Side-chain replacements in a minibinder against a clostridial ribosomal-protein-alanine N-acetyltransferase

The target was a ribosomal-protein-alanine N-acetyltransferase from Clostridia: MSGTVELTTDRLILRRHQPEDAAVLFEILGSDPQMFEYSGWNPYQTKEKAAETIETFIKSYDDPHFYGWGIVNKGKLVGTIGAYDYDADKNQIEIGMSIDRASWGQGFATEALIVVLHYLTEDENIQAVTGWCASDNIGSLKAMEKAGMKRIRLEKEALTINHRMFDKLIFEYTS

The starting design was this 69-residue minibinder: GIDFQPNGNAVIVVWRDKKTGKEKFLQVGFYRVQDFIDAENDEERRKVLERLKKEKPELYRILKENYFD

The predicted pose of the binder on its target:
């Protein structure tokens, strides 16, 4: 396990977070209420929260099982992607991401997913990568499908977010 | 002592290892801990813990040993 190593695609650099990222993530993600419509928590809700979140990332990079990247396009931070919830018995991990709303529609979510899925399965020898979204989150659903993840399960009324109930779609990628 | 640092769809669980004194980190999906954090009281938190015991025994142990002490 090599943890969070730098990854590159045709248009993206996936790198470890740095202290300067906190202010950017507050502005592009934390201050936008639509970014967390399908999430119960906003880790960038204030400048102070964003700084705490990034500091915890930085402290975590020495762990070879920690996977947490900033997504950079043309020198600008446009989102985050990470993998977590590693299950050693199943050799399985979960993936999640957030892309700045101004950057949607350019395929960045799919492009980042592809390179991270390949890294986790081919280089880190993880057998399966799971992801999920609320069934109404069409953007996340399409990005996971385009990245080669398969829908494997629907869990009815499995999510309660902001007093609303959603079905949960589960996706899986295997090597 | 235990802290929860939100991270998008994940949470970093932070605690201090009683044997070494070092700060430790475990990254889990936020839904693994959401019910535990949102519980009204410790009776409800213990019910959530019992559900975690089978599926996430390491997380169960960390929460049991560090939240209630």
């Amino acid at each position: 396990m090599s943890g969070t190593v730098e990854l590159t695609t045709d248009r993206l650099i996936l790198r470890r977070h740095q202290p300067e990222d906190a202010a950017v993530l507050f502005e592009i993600l934390g201050s936008d209420p639509q970014m967390f419509e399908y999430s119960g928590w906003n880790p960038y809700q204030t400048k102070e929260k964003a700084a705490e979140t990034i500091e915890t990332f930085i402290k975590s990079y020495d762990d070879p099982h920690f996977y947490g990247w900033g997504i950079v396009n043309k020198g600008k931070l446009v989102g985050t992607i990470g993998a977590y919830d590693y299950d050693a018995d199943k050799n399985q991990i979960e993936i999640g991401m957030s892309i700045d709303r101004a950057s949607w529609g350019q395929g960045f979510a799919t492009e980042a997913l592809i390179v991270v899925l390949h890294y986790l399965t081919e280089d880190e020898n993880i057998q399966a990568v799971t992801g999920w979204c609320a069934s109404d989150n069409i953007g996340s659903l399409k990005a996971m499908e385009k990245a080669g993840m398969k829908r494997i399960r629907l869990e009815k009324e499995a999510l309660t977010i902001n007093h609303r109930m959603f079905d949960k779609l589960i996706f899986e990628y295997t090597s | 002592g235990i802290d929860f640092q939100p991270n998008g769809n994940a949470v970093i669980v932070v605690w201090r290892d009683k044997k070494t004194g070092k700060e430790k980190f475990l990254q889990v999906g936020f839904y693994r801990v959401q019910d535990f954090i949102d519980a009204e009281n410790d009776e409800e938190r213990r019910k959530v813990l019992e559900r975690l015991k089978k599926e996430k025994p390491e997380l169960y142990r960390i929460l049991k040993e560090n939240y209630f002490d």

The binder's three strands lay against a helical stretch of the target (Thr56, Phe57, Lys59) and against target Trp41, Phe66 and Tyr84. Its first helix reached target Trp132 and the acidic pair Asp85 and Glu94. All structures and binding effects here were computed, and confirming them would take experiments. Each variant was made from the best design so far, called the parent.

Phe4Glu changed a first-strand residue that had no steady contact with the target. Under this variant, the interaction was predicted to be essentially unaffected. The binder shifted, and Glu4 met target Ile99 and Trp104 and hydrogen bonded to the backbone of target Phe108 and Ala109. Binder residues 5 to 7 lost contacts, perhaps cancelling the gain.

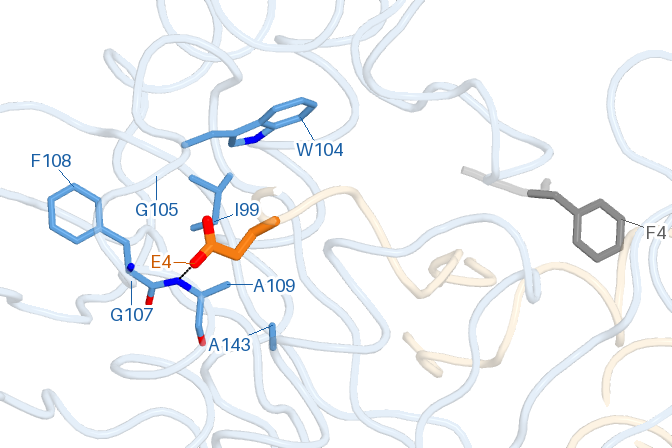
Phe4Glu near target Ile99, Trp104 and Phe108, with the old binder laid onto the new pose, the old side chain gray, the new one orange and target residues blue. In every panel, a dashed line is a polar contact in that particular model; a bond that most other predictions lack is treated as absent in the text.

In Ala10Gly/Phe25Leu/Arg32Lys/Val33Ala, Ala10 had touched target Tyr84, Phe25 had rested on target Thr56 and Lys59, and Arg32 had paired with target Asp85, while Val33 had no regular partner. The set was likely a setback. No reliable pose emerged, so contacts could not explain it, although glycine tends to destabilize a strand.

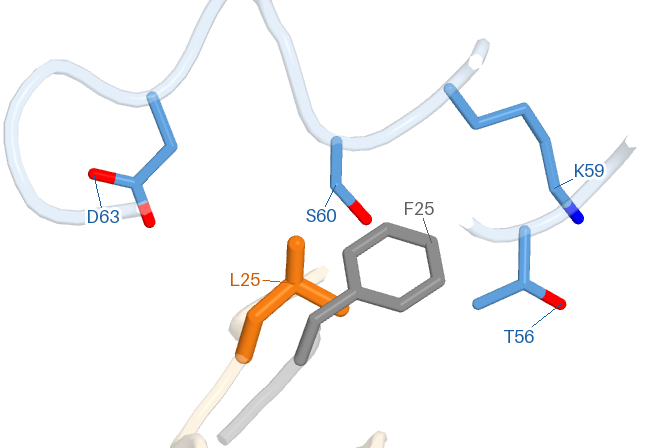
Phe25Leu beside target Thr56, Lys59, Ser60 and Asp63.

Ala10Gly/Glu23Met/Phe25Tyr/Gly29Tyr altered the same Ala10 and Phe25 contacts, plus Glu23, which had a salt bridge to target Lys59, and Gly29, which grazed target Tyr84 and Asp85. Against the parent, this was predicted to give a poorer binder. It too could not be placed with confidence. Gly10 was a shared suspect, but no replacement was tested alone.

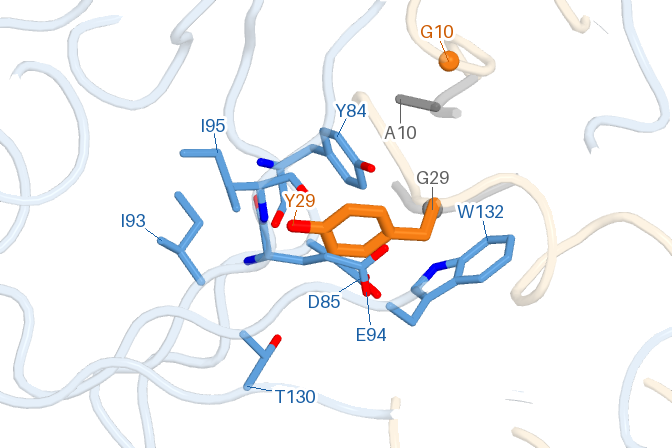
Gly29Tyr and Ala10Gly laid onto the earlier pose, near target Tyr84, Asp85, Glu94 and Trp132.

Phe4Lys put a positive charge in place of the unengaged Phe4. Modelled binding was about the same under this variant. The pose moved, and Lys4 formed a salt bridge with target Glu37 and lay against target Tyr38 and Trp104, while the first helix lost packing on target Trp132 and Glu94. Either charge at position 4 seemed only to trade contacts.

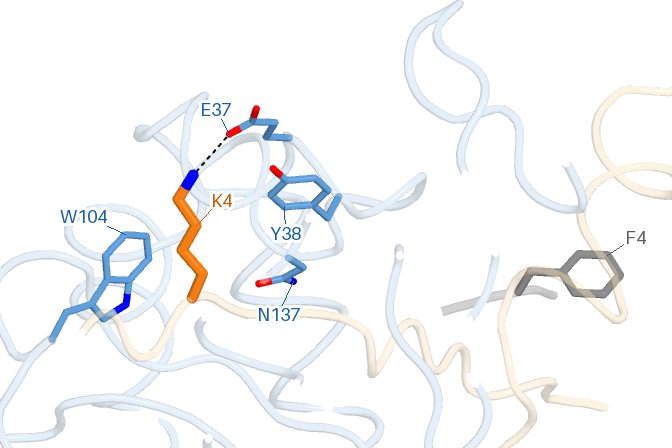
Phe4Lys near target Glu37, Tyr38 and Trp104, with the old binder laid onto the new pose.

Ala10Arg lengthened the second-strand residue that touched target Tyr84. It was likely a wash. Arg10 kept that contact and also reached target Phe57, so there was apparently room, though the cost of placing a charge among aromatic rings may have offset the extra packing.

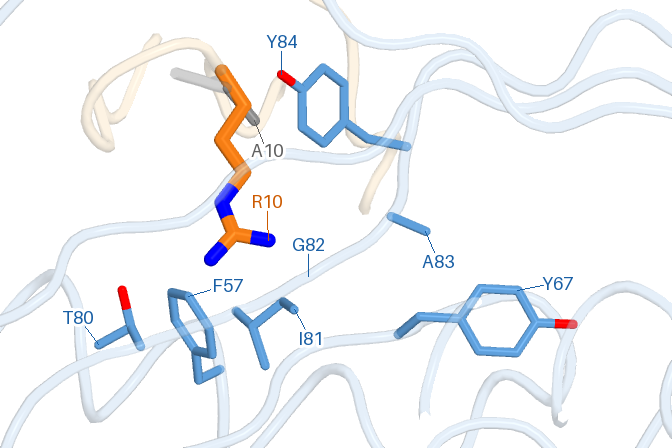
Ala10Arg with target Phe57, Tyr67 and Tyr84.

Gln34Lys replaced a first-helix residue with no lasting target contact. It was predicted to leave binding roughly unchanged. Lys34 only brushed target Thr160, and binder Tyr31 gave up its hydrogen bond to target Glu94 while gaining contact with target Leu159. The new charge found no acidic partner, which may be why it added nothing.

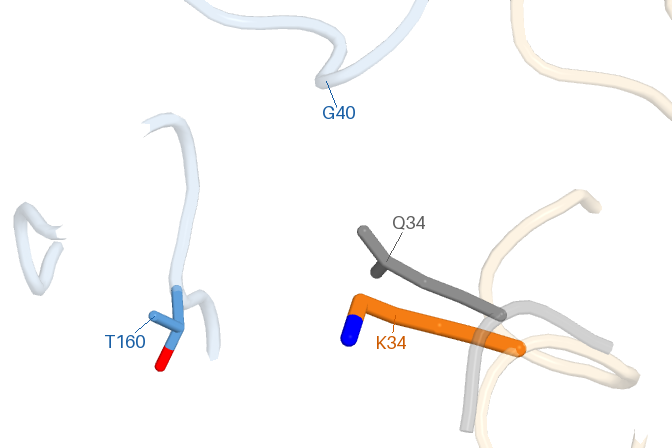
Gln34Lys near target Gly40 and Thr160.

Phe25Asn removed the third-strand ring that rested on target Thr56 and Lys59. The computed interaction was neither favoured nor disfavoured. Asn25 made only glancing contact with target Asp63, which suggested that the ring had been contributing little.

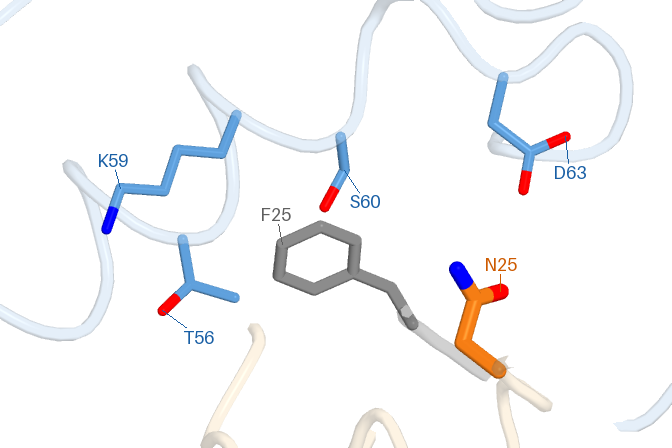
Phe25Asn with target Thr56, Lys59 and Asp63.

Phe25Arg exchanged that same ring on target Thr56 and Lys59 for a long, charged side chain. It was likely an improvement, and it became the parent. Arg25 only skimmed target Thr56 and Ser60, and binder Glu23 lost its salt bridge to target Lys59. Elsewhere, binder Asn7 gained target Thr56 and Phe66, and binder Asn9 gained target Tyr84. The benefit may have come from this resettling, since the arginine's own contacts did not explain it.

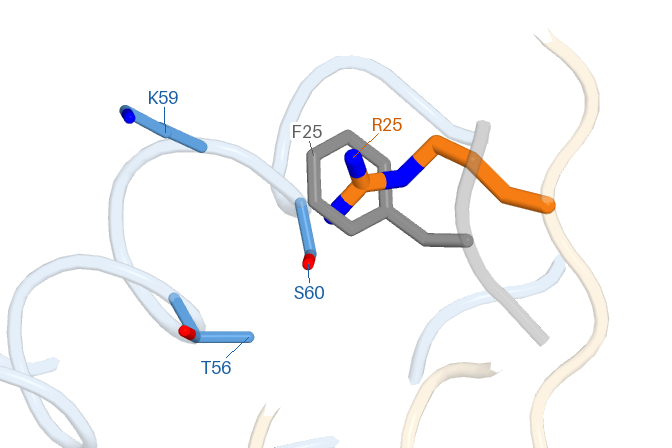
Phe25Arg with target Thr56, Lys59 and Ser60.

Pro6Asn changed a first-strand proline that, in this parent, lightly touched target Trp41, Pro43 and the helix from Lys49 to Thr56. Against the parent it was predicted to make a better binder, and it was carried forward. Asn6 packed against target Trp41 and Pro43, and binder Gln5 gained hydrogen bonds to target Thr53, though binder residues 7 and 8 lost contacts. Proline restricts the backbone and lacks an amide hydrogen, so removing it plausibly let the strand fit more closely.

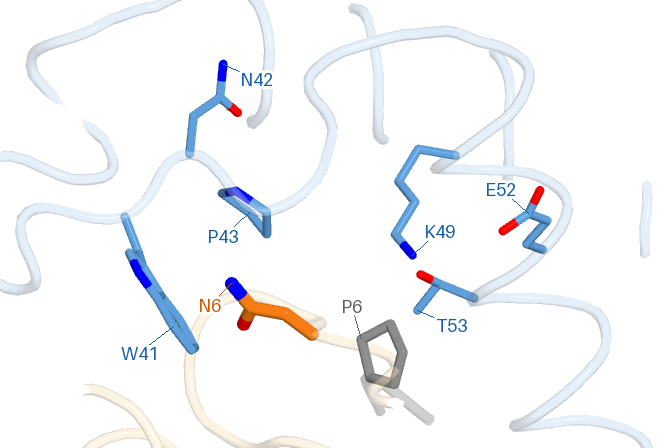
Pro6Asn among target Trp41, Pro43, Glu52 and Thr53.

Asn9Tyr/Gln27Trp/Phe30Leu/Asp38Asn changed four interface residues. Asn9 had hydrogen bonded to target Met97 and Ser98, Gln27 had lain on target Phe66 and Tyr84, Phe30 had touched target Ser39, Trp41 and Trp132, and Asp38 had bonded to target Trp41. Under this variant, predicted binding hardly moved. Tyr9 found hydrogen bonds at target Thr80 to Gly82 and Trp27 added target Phe57, but Leu30 disengaged and Asn38 barely reached Trp41. Gains around the strands probably balanced losses along the helix.

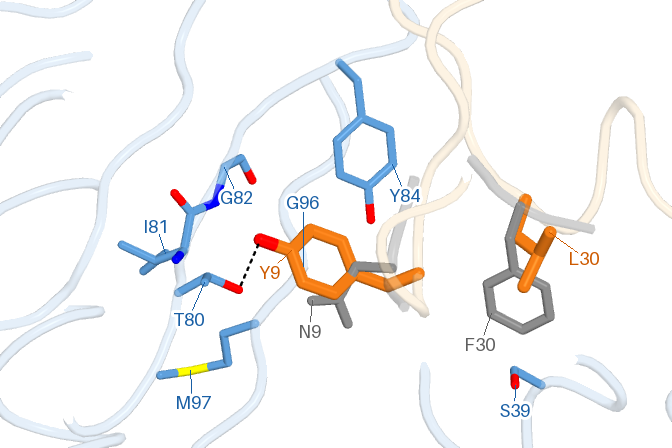
Asn9Tyr and Phe30Leu with target Ser39, Thr80, Tyr84 and Met97.

Arg32Tyr replaced the first-helix arginine that formed a salt bridge with target Asp85. It was likely a large setback, and no dependable pose was found. Losing a positive charge beside the target's acidic pair, with no other supplied, was a plausible cause in this parent.

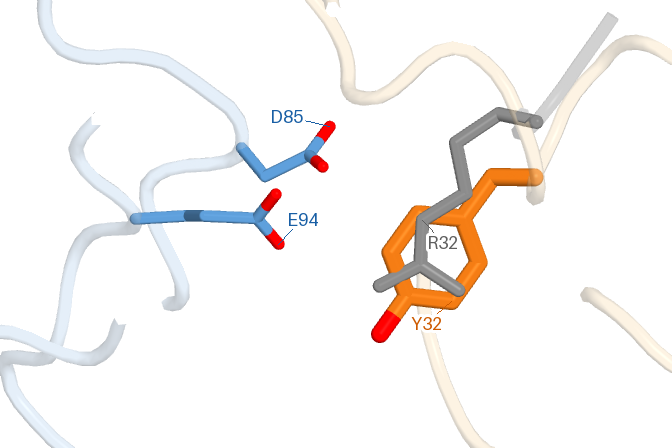
Arg32Tyr beside target Asp85 and Glu94.

Tyr31Phe removed the hydroxyl from a residue that hydrogen bonded to target Glu94 and packed against it and target Trp132. The result was predicted to be a much poorer binder. Phe31 kept Trp132 but left Glu94 for target Ser39, Leu159 and Ile161, and binder Asn9, Phe30 and Gln34 all lost contacts. The hydroxyl may have helped position the helix, but its bond was not a full explanation, since Gln34Lys had lost it without evident cost.

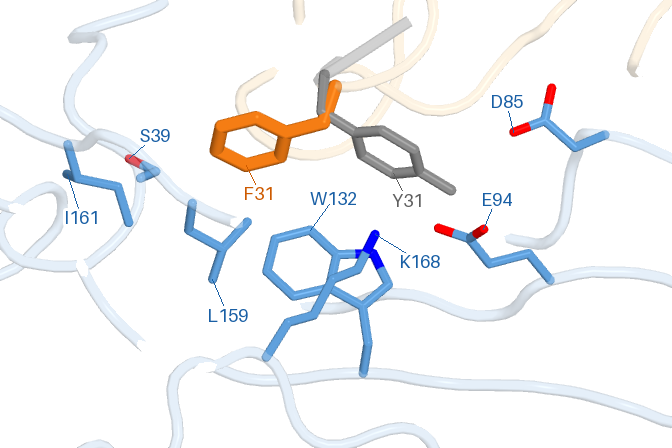
Tyr31Phe with target Glu94, Trp132, Leu159 and Ile161.

In Gln5His/Gly29Lys/Phe30Arg/Asp38Arg, Gln5 had hydrogen bonded to target Thr53, the Gly29 backbone to target Asp85, and Asp38 to target Trp41, while Phe30 had touched target Trp41 and Trp132. Interaction was predicted to be strongly disfavoured. With no trustworthy pose, the blame could not be assigned, though putting arginines in place of two partners of Trp41 may have suited that aromatic patch poorly.

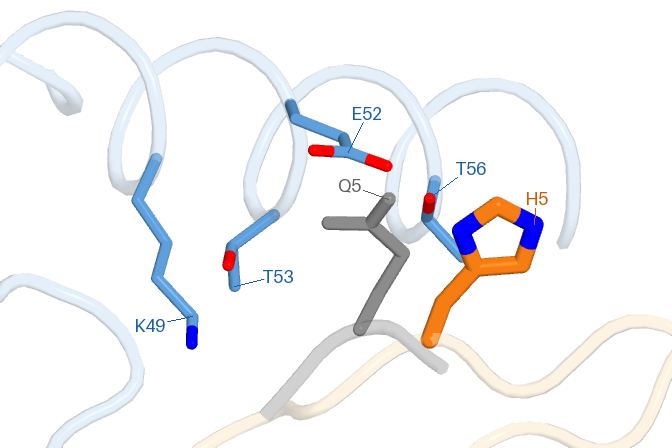
Gln5His near target Lys49, Glu52, Thr53 and Thr56.

Arg45Tyr altered a second-helix residue with no steady hold on the target. It was likely a major setback, and the binding pose became uncertain. Interface contacts offered no explanation; an effect on the binder's own fold was one possibility.

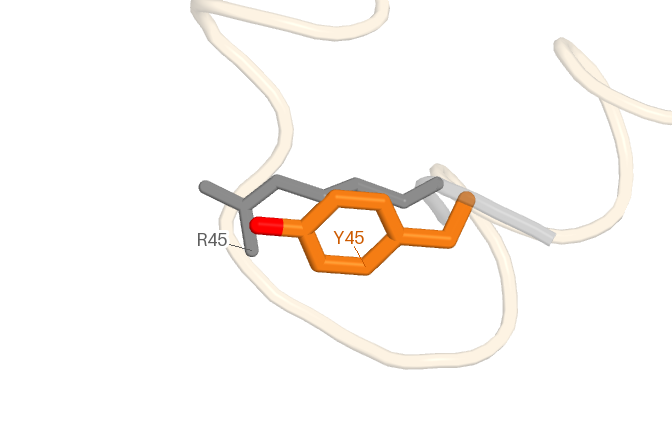
Arg45Tyr laid onto the earlier pose, with no target residue close enough to draw.

In Asn7Gly/Asn9Gln/Thr20Asp/Gln27Thr, Asn7 had touched target Phe57 and made a backbone hydrogen bond to target Tyr44. Asn9 had bonded to target Met97 and Ser98, and Gln27 to the backbone of target Tyr67 and Ala83, while Thr20 had no partner. The variant was predicted to bind less well than the parent. Gln9 kept its partners and Asp20 stayed unengaged, but Gly7 barely met the target, Thr27 lacked the glutamine's bonds to Tyr67 and Ala83, and binder Gln5 lost its bonds to target Thr53. The shorter side chains at 7 and 27 were reasonable suspects.

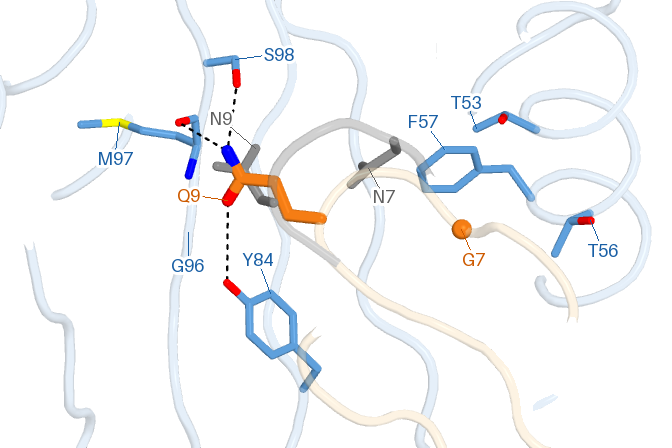
Asn9Gln and Asn7Gly with target Thr53, Phe57, Tyr84, Met97 and Ser98.

Asn7Leu/Gly29Lys/Arg32Tyr/Glu58Arg replaced Asn7 on target Phe57, Gly29 and Arg32 at target Asp85, and the unengaged Glu58 in the third helix. Under this variant the interaction was predicted to be favoured, and it became the parent. In a shifted pose, Leu7 packed against target His17, Leu25 and Phe57. Lys29 formed a salt bridge with target Glu94 and lay along target Tyr84 and Trp132, Tyr32 hydrogen bonded to target Glu94 and Trp132, and Arg58 paired with target Asp85. The new positive charges may have covered for Arg32, allowing a tyrosine that had fared badly alone. Lys29 had also appeared in a losing set, so the credit belonged to the combination.

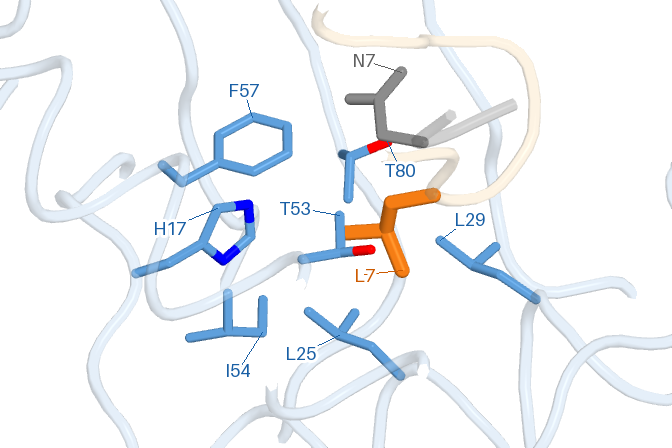
Asn7Leu among target His17, Leu25, Leu29 and Phe57.

In Leu7Phe/Ile12Leu/Arg25Tyr/Glu55Arg, Leu7 had sat against target His17, Leu25 and Phe57, and Ile12 against target Thr56, Phe57 and Phe66. Arg25 by now hydrogen bonded to target Ser60 and the Lys59 backbone, and Glu55 paired with target Lys168. The set was likely a large setback. Phe7 touched more residues and Leu12 kept the same partners, but Tyr25 lacked the arginine's hydrogen bonds, and Arg55, though paired with target Glu155, sat near the like charge of Lys168. Binder Gln5 and Asn9 also lost bonds to target Thr53 and Ser98. Repulsion and lost polar contacts probably outweighed the added packing.

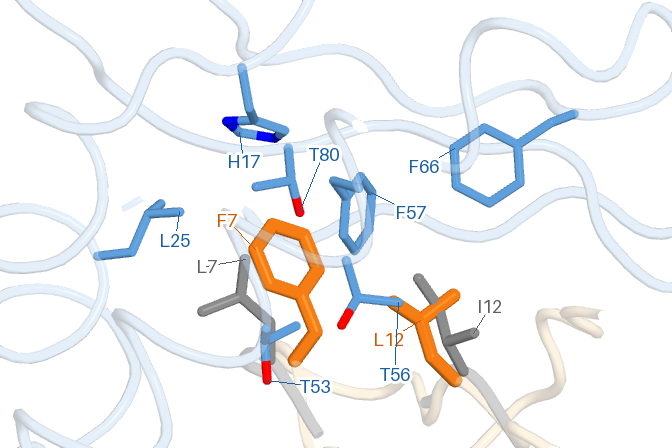
Leu7Phe and Ile12Leu with target His17, Leu25, Thr56, Phe57 and Phe66.

The best design overall carried Pro6Asn/Asn7Leu/Phe25Arg/Gly29Lys/Arg32Tyr/Glu58Arg and was predicted to bind far better than the start, with a confidently modelled interface: GIDFQNLGNAVIVVWRDKKTGKEKRLQVKFYYVQDFIDAENDEERRKVLERLKKEKPRLYRILKENYFD

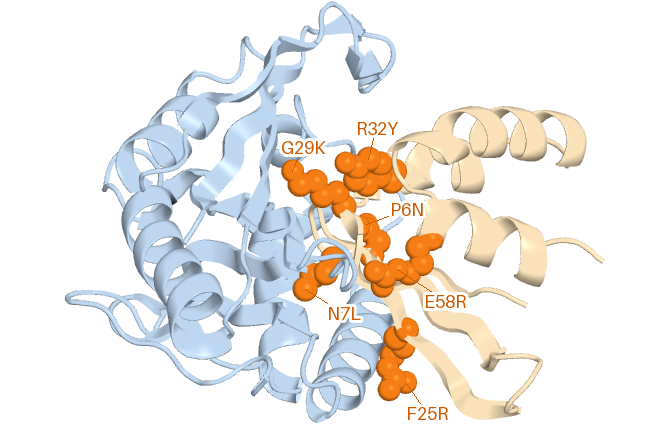
The whole final complex, with the target pale blue, the binder pale orange and side chains that differ from the start as orange spheres.

Along the binder's strands, the predictions favoured Gln5 hydrogen bonding to target Thr53, asparagine over proline at 6, and arginine at 25 beside target Lys59 and Ser60. The best model also had aliphatic side chains at 7 and 12 against target Phe57, and amides at 9 and 27 bonding to the target backbone. At target Asp85 and Glu94, the favoured arrangement supplied positive charge from binder Lys29, Lys56 and Arg58. Binder Tyr31 and Tyr32 lay against target Trp132, binder Phe30 against target Trp41, and binder Glu55 opposite target Lys168. Of the retained replacements, only those at 6 and 25 showed a predicted benefit on their own.

The predictions argued against removing the Tyr31 hydroxyl, putting tyrosine at 45, or giving up Arg32 without positive charge elsewhere near the acidic pair. Less directly, since these came in groups, they discouraged glycine at strand positions 7 and 10 and arginine at 30, 38 or 55. Extra contacts alone, whether from position 4 or 10, brought no expected gain in binding.